Q: The starting design is a nanobody against the C-terminal domain of elongation factor 1-gamma from Prunus avium.

Target: PKNPLDLLPPSNMVLDDWKRLYSNTKTNFREVAIKGFWDMYDPEGYSLWFCEYKYNDENTVSFVTLNKVGGFLQRMDLARKYAFGKMLVIGSEPPFKVKGLWLFRGQEIPPFVMEECYDMELYNWTKVDLSDENQKERVNQVIEDQEPFEGEALLDAKCFK

Nanobody: QVQLVESGGGLVQAGGSLRLSCAASGFTSSDDKSAWFRRAPGKEREFVAYILRRRDYTEYTDSVKGRFTISRDHAKNTVSLQMNSLRPEDTAVYYCAKELGDDSYGFDYWGQGTRVTVSA

This is the structural model for those sequences.
Amino acid sequence: PKNPLDLLPPSNMVLDDWKRLYSNTKTNFREVAIKGFWDMYDPEGYSLWFCEYKYNDENTVSFVTLNKVGGFLQRMDLARKYAFGKMLVIGSEPPFKVKGLWLFRGQEIPPFVMEECYDMELYNWTKVDLSDENQKERVNQVIEDQEPFEGEALLDAKCFK
Amino acid sequence: QVQLVESGGGLVQAGGSLRLSCAASGFTSSDDKSAWFRRAPGKEREFVAYILRRRDYTEYTDSVKGRFTISRDHAKNTVSLQMNSLRPEDTAVYYCAKELGDDSYGFDYWGQGTRVTVSA
């Protein structure tokens, strides 16, 4: 009856410590939170994933787009002990883009998340390749709500923690 | 506890103007995503205007573009809706709504509404 992720070998990363650091860092975010993230991150126990919404042309109303992302995060509650996520809503005018970064326990997106959170199928998921310095920097930029993001305005951001 | 109180409704002739205000109390955050919705007699509640403080971003339903302006008064922590060139079809109860926090789902807080009646 236990979640399969609870059966994985212990990780050196303590997810709640990262969540606390993220939440408590108010200034010098790059030097404190981002540096701290990489000091904590354990690639043997966790994996990082970019996501991009498949149907951005449908994101024609700003608050509807934000609510859709909010609903996704709410439905991810089943994974709260095993995940951290950041979702960016991008653009100064519709249609808005949605891009994100997720940290999951284990080496794959957990099957129970894919099975039980229908929102997952609305995004393209790409495992982060940390040997690629550009991808590592993109991780930093998503976590810190960088604006402009990839040359475009950041309308808003939501965090799953 | 966050509370939202709308004011400024009333009776006005077509072509006239009204300014609605939404006063928020209990807020401890500067995160300020606010909207106005309205409900006309016999119809479902519909979106009117949205403002996102962080970016000075505003958005309007098509039927009010160019006539309504949503704005913020930073000194008074209020959000307003300036309604010009009013038409009888603008008759409705107008509601202020707010979303707080980055993990919120939809609009978390709603006011009780203020009635606007536009006579021909």

With each chain numbered sequentially, not by an antibody scheme, how does it sit?

A: Its CDR2 lies against target Ser62 and Leu155, several aromatic side chains surround target Phe63, and CDR3 reaches target Gln74 and Lys158. All structures and binding effects here come from computation, not experiment.

Q: In CDR3, Asp102 grazes target Ala157, Lys158 and Cys159. Is serine in its place harmful or helpful?

A: Harmful, the prediction suggests. No reliable pose emerges, and those faint contacts don't explain why. The start remains the incumbent, the best design so far, on which each mutant is built.

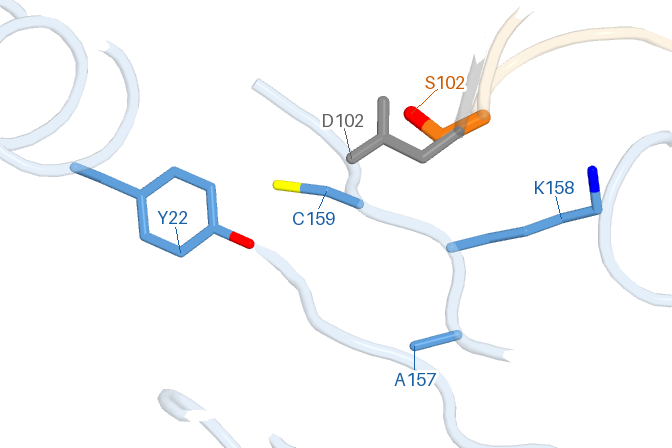
Serine (orange) in place of Asp102 (gray), with target Tyr22, Ala157, Lys158 and Cys159 (blue). In every panel, a dashed line is a polar contact in that particular model; the description keeps to bonds found in a majority of the models.

Q: CDR2's Leu52 rests on target Leu155 and Asp156. Would isoleucine in its place be a step backward?

A: No, a predicted step forward, making this the incumbent. Isoleucine keeps the Leu155 contact, and its earlier branching may fit that hydrophobic surface better.

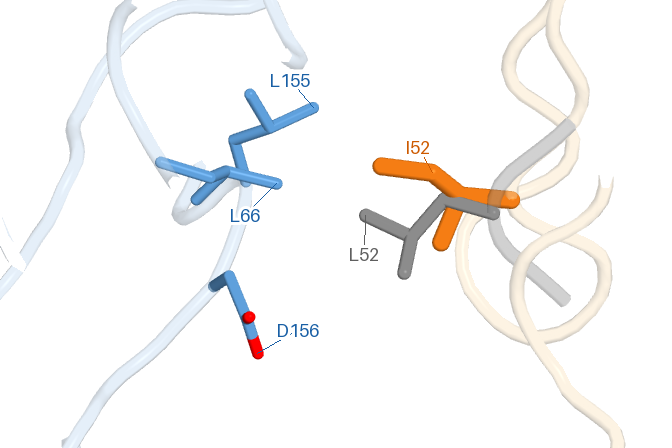
Isoleucine in place of Leu52, with target Leu66, Leu155 and Asp156.

Q: Binder Tyr57 touches target Ser62, Phe96 and Leu155, Glu59 hydrogen-bonds to target Ser62, and Tyr105 meets target Gly70 and Gln74. How would glutamine, tyrosine and serine in their respective places change the interaction?

A: They would weaken it greatly, by prediction, leaving no dependable pose. Lost aromatic packing and hydrogen bonds could both matter.

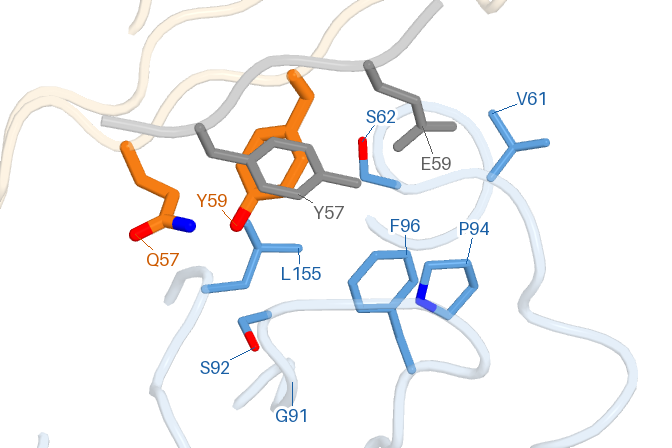
Glutamine and tyrosine in place of Tyr57 and Glu59, with target Ser62, Phe96 and Leu155.

Q: CDR1's Lys33 touches target Leu66 and pairs with target Asp156. Is binding preserved, improved or reduced with arginine in its place?

A: Probably reduced, in the model. Arginine keeps the salt bridge but sits near target Lys158, which may repel it.

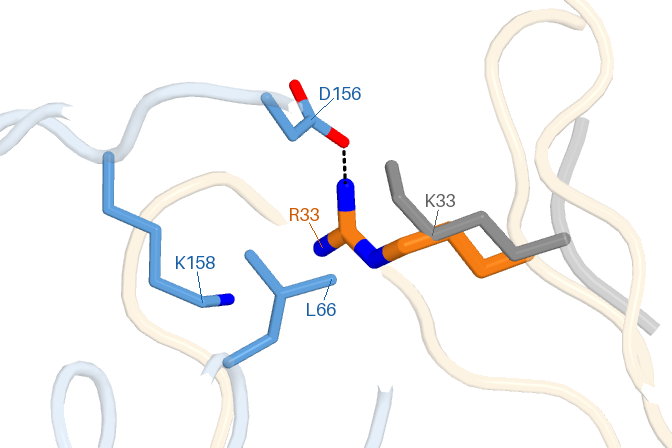
Arginine in place of Lys33, with target Leu66, Asp156 and Lys158.

Q: CDR3's Phe107 leans on target Phe63. Is tyrosine in its place harmful or helpful?

A: Harmful, as computed, with no convincing pose. The added hydroxyl may suit this nonpolar cluster poorly.

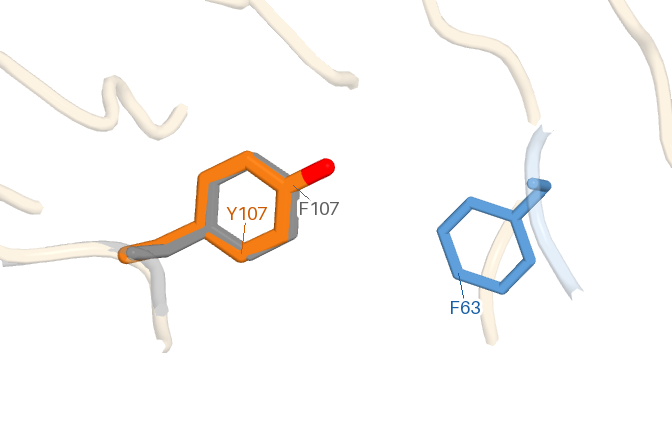
Tyrosine in place of Phe107, with target Phe63 and the old binder overlaid on the new pose.

Q: CDR2's Tyr50 contacts target Ser62, Phe63 and Leu66. Would histidine in its place be a step backward?

A: No, a modelled step forward, and the incumbent gains this swap. The smaller ring still touches Ser62 and Phe63, and a new hydrogen bond to Ser62 may explain the benefit.

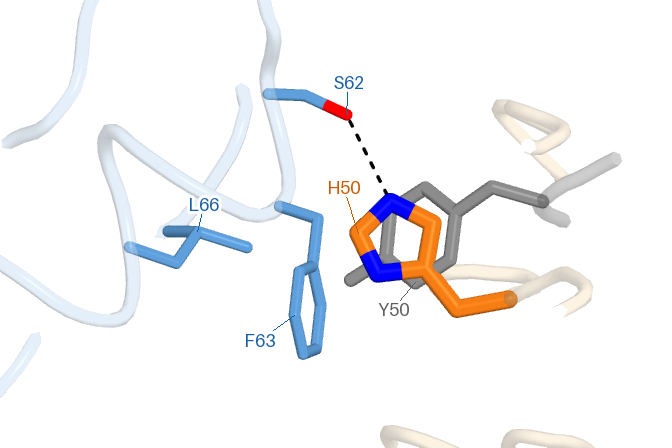
Histidine in place of Tyr50, with target Ser62, Phe63 and Leu66.

Q: Alongside that histidine, Ile52 touches target Leu66 and Leu155, while Tyr105 covers target Gly70, Leu73 and Gln74. How would serine, methionine and threonine in place of His50, Ile52 and Tyr105 change the interaction?

A: They are predicted to weaken it sharply. Methionine packs broadly, but serine only brushes target Phe63 and threonine misses Leu73. Losing both rings may outweigh the added packing, though no swap is isolated.

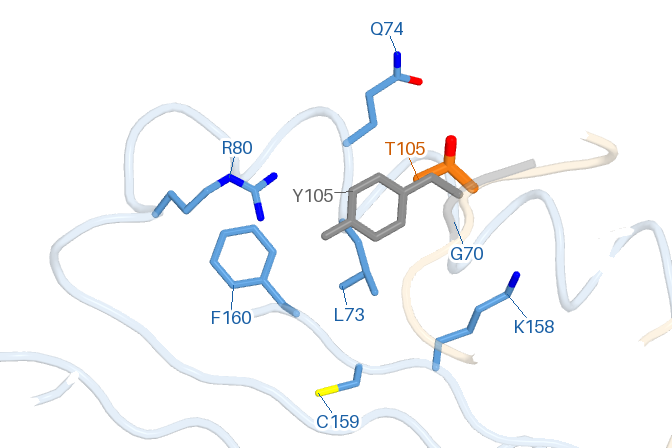
Threonine in place of Tyr105, with target Gly70, Leu73 and Gln74.

Q: Binder Asp102 now hydrogen-bonds to target Tyr22 and, backbone to backbone, target Cys159. Is binding preserved, improved or reduced with leucine in its place?

A: Probably reduced, by prediction. Leucine keeps the backbone bond and touches target Ala157, perhaps too little to repay the lost Tyr22 bond.

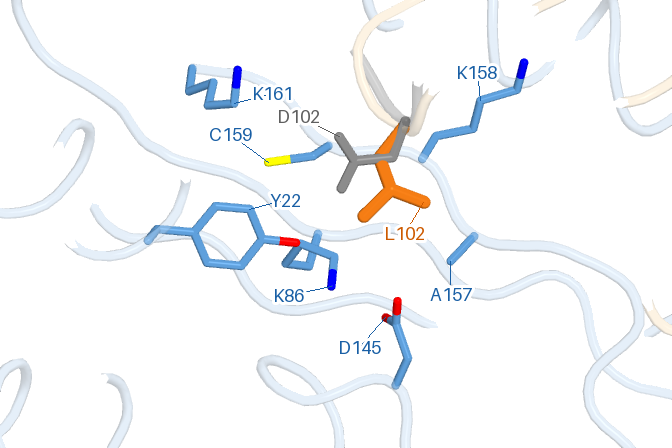
Leucine in place of Asp102, with target Tyr22, Ala157 and Cys159.

Q: Is asparagine in place of Ile52, which lies against target Leu66 and Leu155, harmful or helpful?

A: Very harmful in the model, which finds no trustworthy pose. A polar amide presumably fits badly between two leucines.

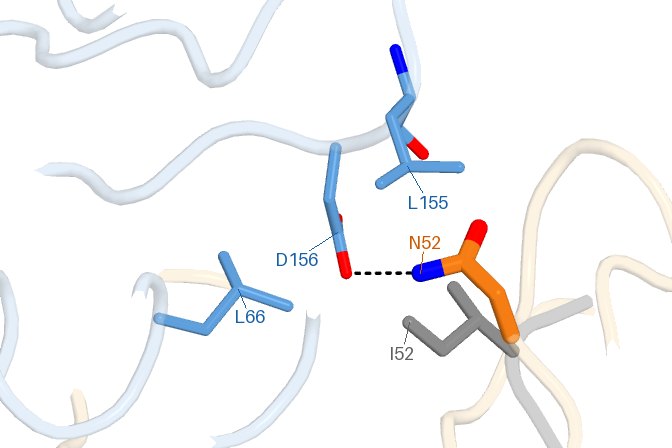
Asparagine in place of Ile52, with target Leu66, Leu155 and Asp156.

Q: CDR2's Arg55 pairs with target Glu147 and touches target Ala153. Would tryptophan in its place be a step backward?

A: No, the prediction is more like standing still, so the incumbent stays. Tryptophan lies against target Glu147, Ala153 and Leu154, while binder Arg53 takes over the salt bridge, possibly compensating.

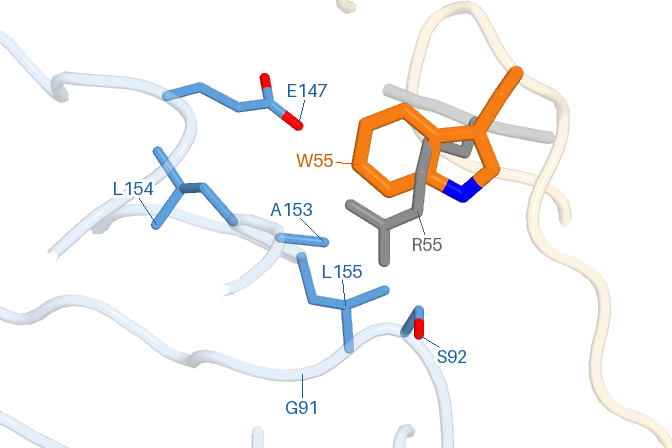
Tryptophan in place of Arg55, with target Glu147, Ala153 and Leu154.

Q: Neighboring Arg54 forms salt bridges with target Asp145 and Glu147 and touches target Leu154. How would isoleucine in its place change the interaction?

A: It is expected to weaken it. Isoleucine only skims target Leu154 and Leu155, and the acidic loop likely favors a positive charge here.

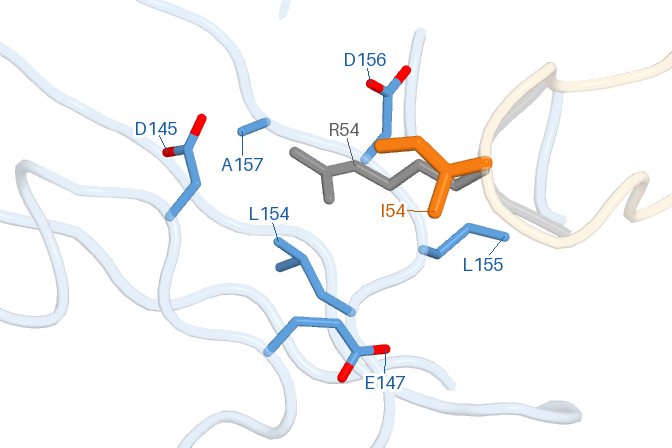
Isoleucine in place of Arg54, with target Asp145, Glu147 and Leu154.

Q: Binder His50 meets target Ser62 and Phe63, Ile52 the two target leucines, and Asp102 target Tyr22 and Cys159. Is binding preserved, improved or reduced with tyrosine, threonine and serine in their respective places?

A: Greatly reduced, as computed, with no settled pose. Undoing the histidine gain and making position 52 more polar may both contribute.

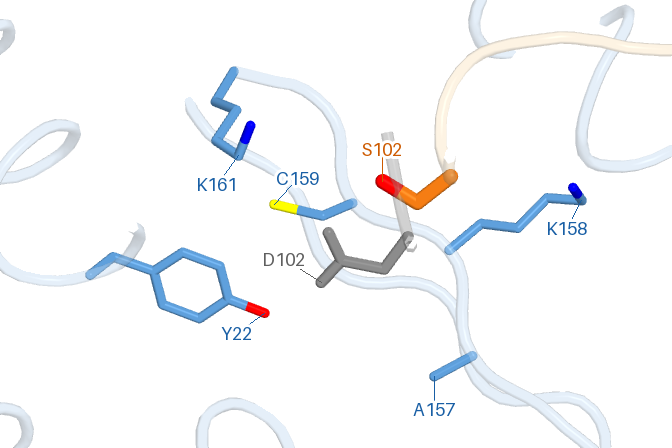
Serine in place of Asp102, with target Tyr22, Cys159 and Lys161.

Q: CDR2's Tyr57 spans target Ser62, Phe96 and Leu155. Is threonine in its place harmful or helpful?

A: Harmful, the model suggests. Threonine hardly reaches target Glu147 and Leu154, and binder His50 loses its contacts too, so the large ring may help seat CDR2.

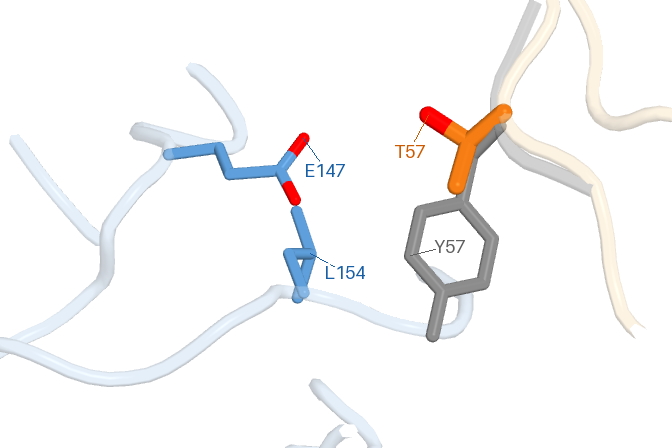
Threonine in place of Tyr57, with target Glu147 and Leu154 and the old binder overlaid on the new pose.

Q: CDR3's Ser104 hydrogen-bonds through its backbone to target Lys158. Would tryptophan in its place be a step backward?

A: Yes, predicted binding worsens. Tryptophan touches target Leu66, Asn67, Gly70 and Lys158, but that bond disappears, as does binder Arg55's salt bridge. Its bulk may shift the binder.

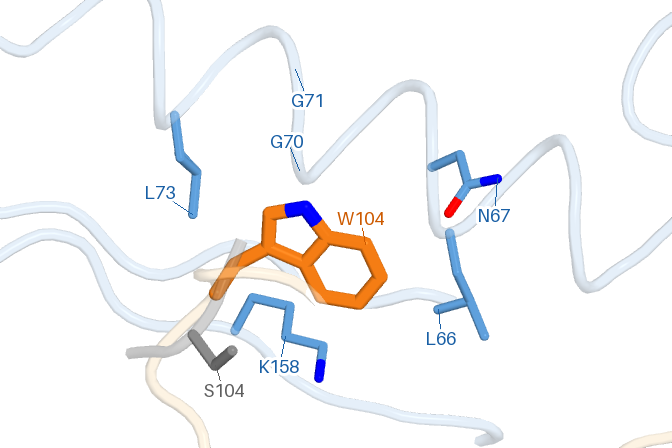
Tryptophan in place of Ser104, with target Leu66, Asn67, Gly70 and Lys158.

Q: Binder Lys33 pairs with target Asp156, Asp102 bonds to target Tyr22 and Cys159, and Tyr105 covers the target helix around Leu73. How would tyrosine, tryptophan and threonine in their respective places change the interaction?

A: They would weaken it severely, by prediction. Without a credible pose or separate swaps, the cause stays unclear.

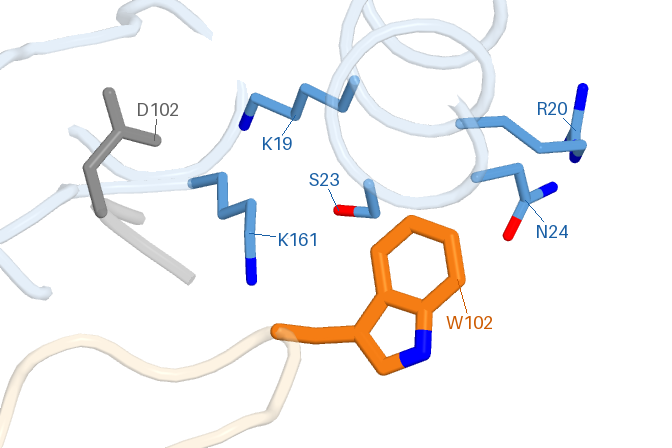
Tryptophan in place of Asp102, with target Lys19, Arg20 and Ser23 and the old binder overlaid on the new pose.

Q: CDR3's Gly101 makes no consistent target contact. Is binding preserved, improved or reduced with serine in its place?

A: Greatly reduced in the model, with no reliable pose. Contacts don't explain it, but the loop may need a backbone shape that glycine adopts most easily.

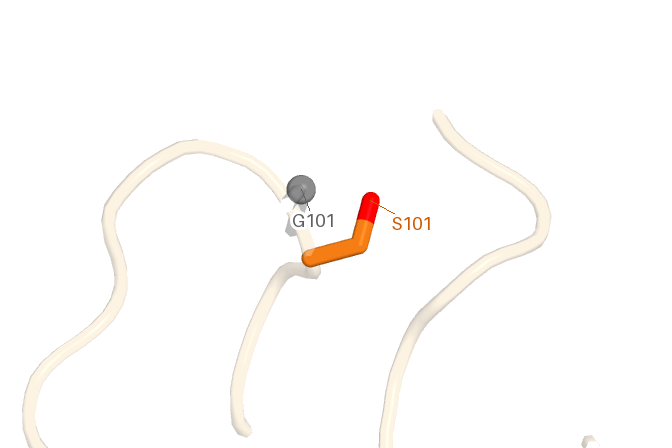
Serine in place of Gly101, with no target residue near enough to draw.

Q: Is it harmful or helpful to put tyrosine, leucine and glutamate in place of Lys33, Arg55 and Asp102, the respective partners of target Asp156, Glu147 and Tyr22?

A: Harmful, as computed. Tyrosine meets target Leu66, leucine lies along target Ala153 to Leu155, and glutamate keeps the Tyr22 bond while pairing with target Lys86. Binder positions 33, 54 and 55 all lose salt bridges, which may together outweigh those gains.

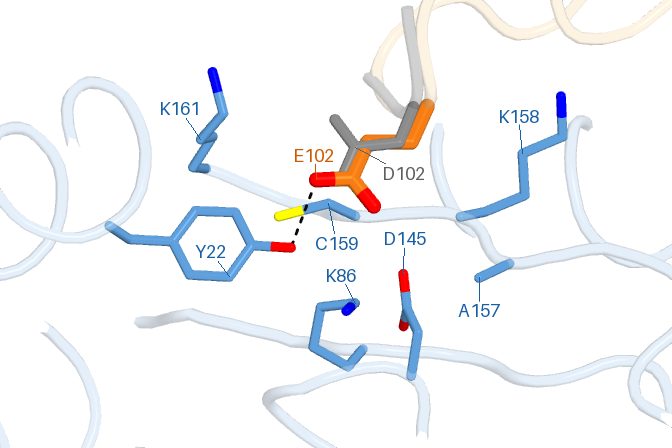
Glutamate in place of Asp102, with target Tyr22, Lys86, Asp145 and Cys159.

Q: Binder Arg55 pairs with target Glu147, Asp103 pairs with target Lys161, and Ser104 bonds to target Lys158. Would tyrosine, glutamate and aspartate in their respective places be a step backward?

A: Yes, predicted binding worsens drastically, and no clear pose emerges. CDR3's fit may be disturbed, but no single swap can be blamed.

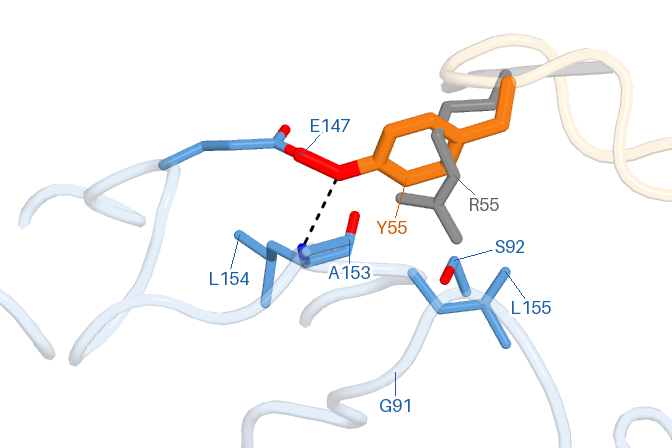
Tyrosine in place of Arg55, with target Glu147, Ala153 and Leu154.

Q: Binder Lys33, Arg55 and Asp102 still engage target Asp156, Glu147 and Tyr22. How would arginine, glycine and serine in their respective places change the interaction?

A: They are predicted to strengthen it, and this mutant becomes the incumbent. Arginine touches target Leu66 and hydrogen-bonds to target Asn67, glycine makes no lasting contact, and serine keeps the backbone bond to target Cys159. Position 33's charge no longer sits near target Lys158, which may help. Yet in earlier designs the serine alone was worse and the arginine alone probably so, and the glycine never appears alone, so credit goes to the combination.

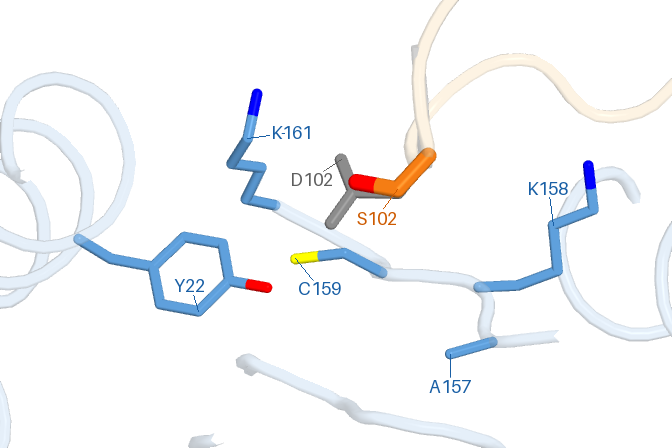
Serine in place of Asp102, with target Tyr22, Lys158 and Cys159.

Q: Which design is best overall?

A: That one, with arginine, histidine, isoleucine, glycine and serine in place of Lys33, Tyr50, Leu52, Arg55 and Asp102. Its predicted binding is far better than the start's, with moderate confidence in the modelled interface.

Its sequence: QVQLVESGGGLVQAGGSLRLSCAASGFTSSDDRSAWFRRAPGKEREFVAHIIRRGDYTEYTDSVKGRFTISRDHAKNTVSLQMNSLRPEDTAVYYCAKELGSDSYGFDYWGQGTRVTVSA

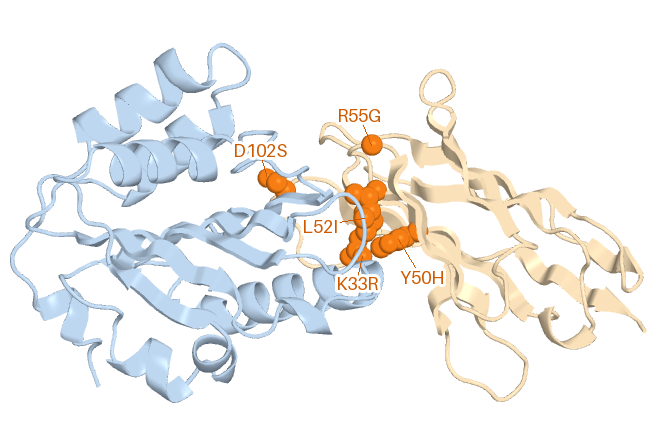
The final complex, target pale blue and binder pale orange, with side chains changed from the start as orange spheres.

Q: What does this target want from a binder?

A: The predictions favor aromatic cover for target Phe63, from framework Phe37 and Phe47 and CDR3's Phe107. In CDR2, they favor His50 and Glu59 hydrogen-bonding to target Ser62, hydrophobic Ile52 and aromatic Tyr57 against target Leu155, and positive Arg54 facing target Asp145 and Glu147. In CDR3, they favor glycine at 101, small residues at 102 and 104 making backbone bonds to the target's last strand, and Tyr105 on the target helix, though Tyr105 and Glu59 change only in combinations.

They disfavor a polar residue at binder position 52, a hydroxyl added at 107, a small side chain at 57 and bulk at 104. Position 55 looks tolerant, while the best choices at 33 and 102 seem to depend on the swaps that accompany them.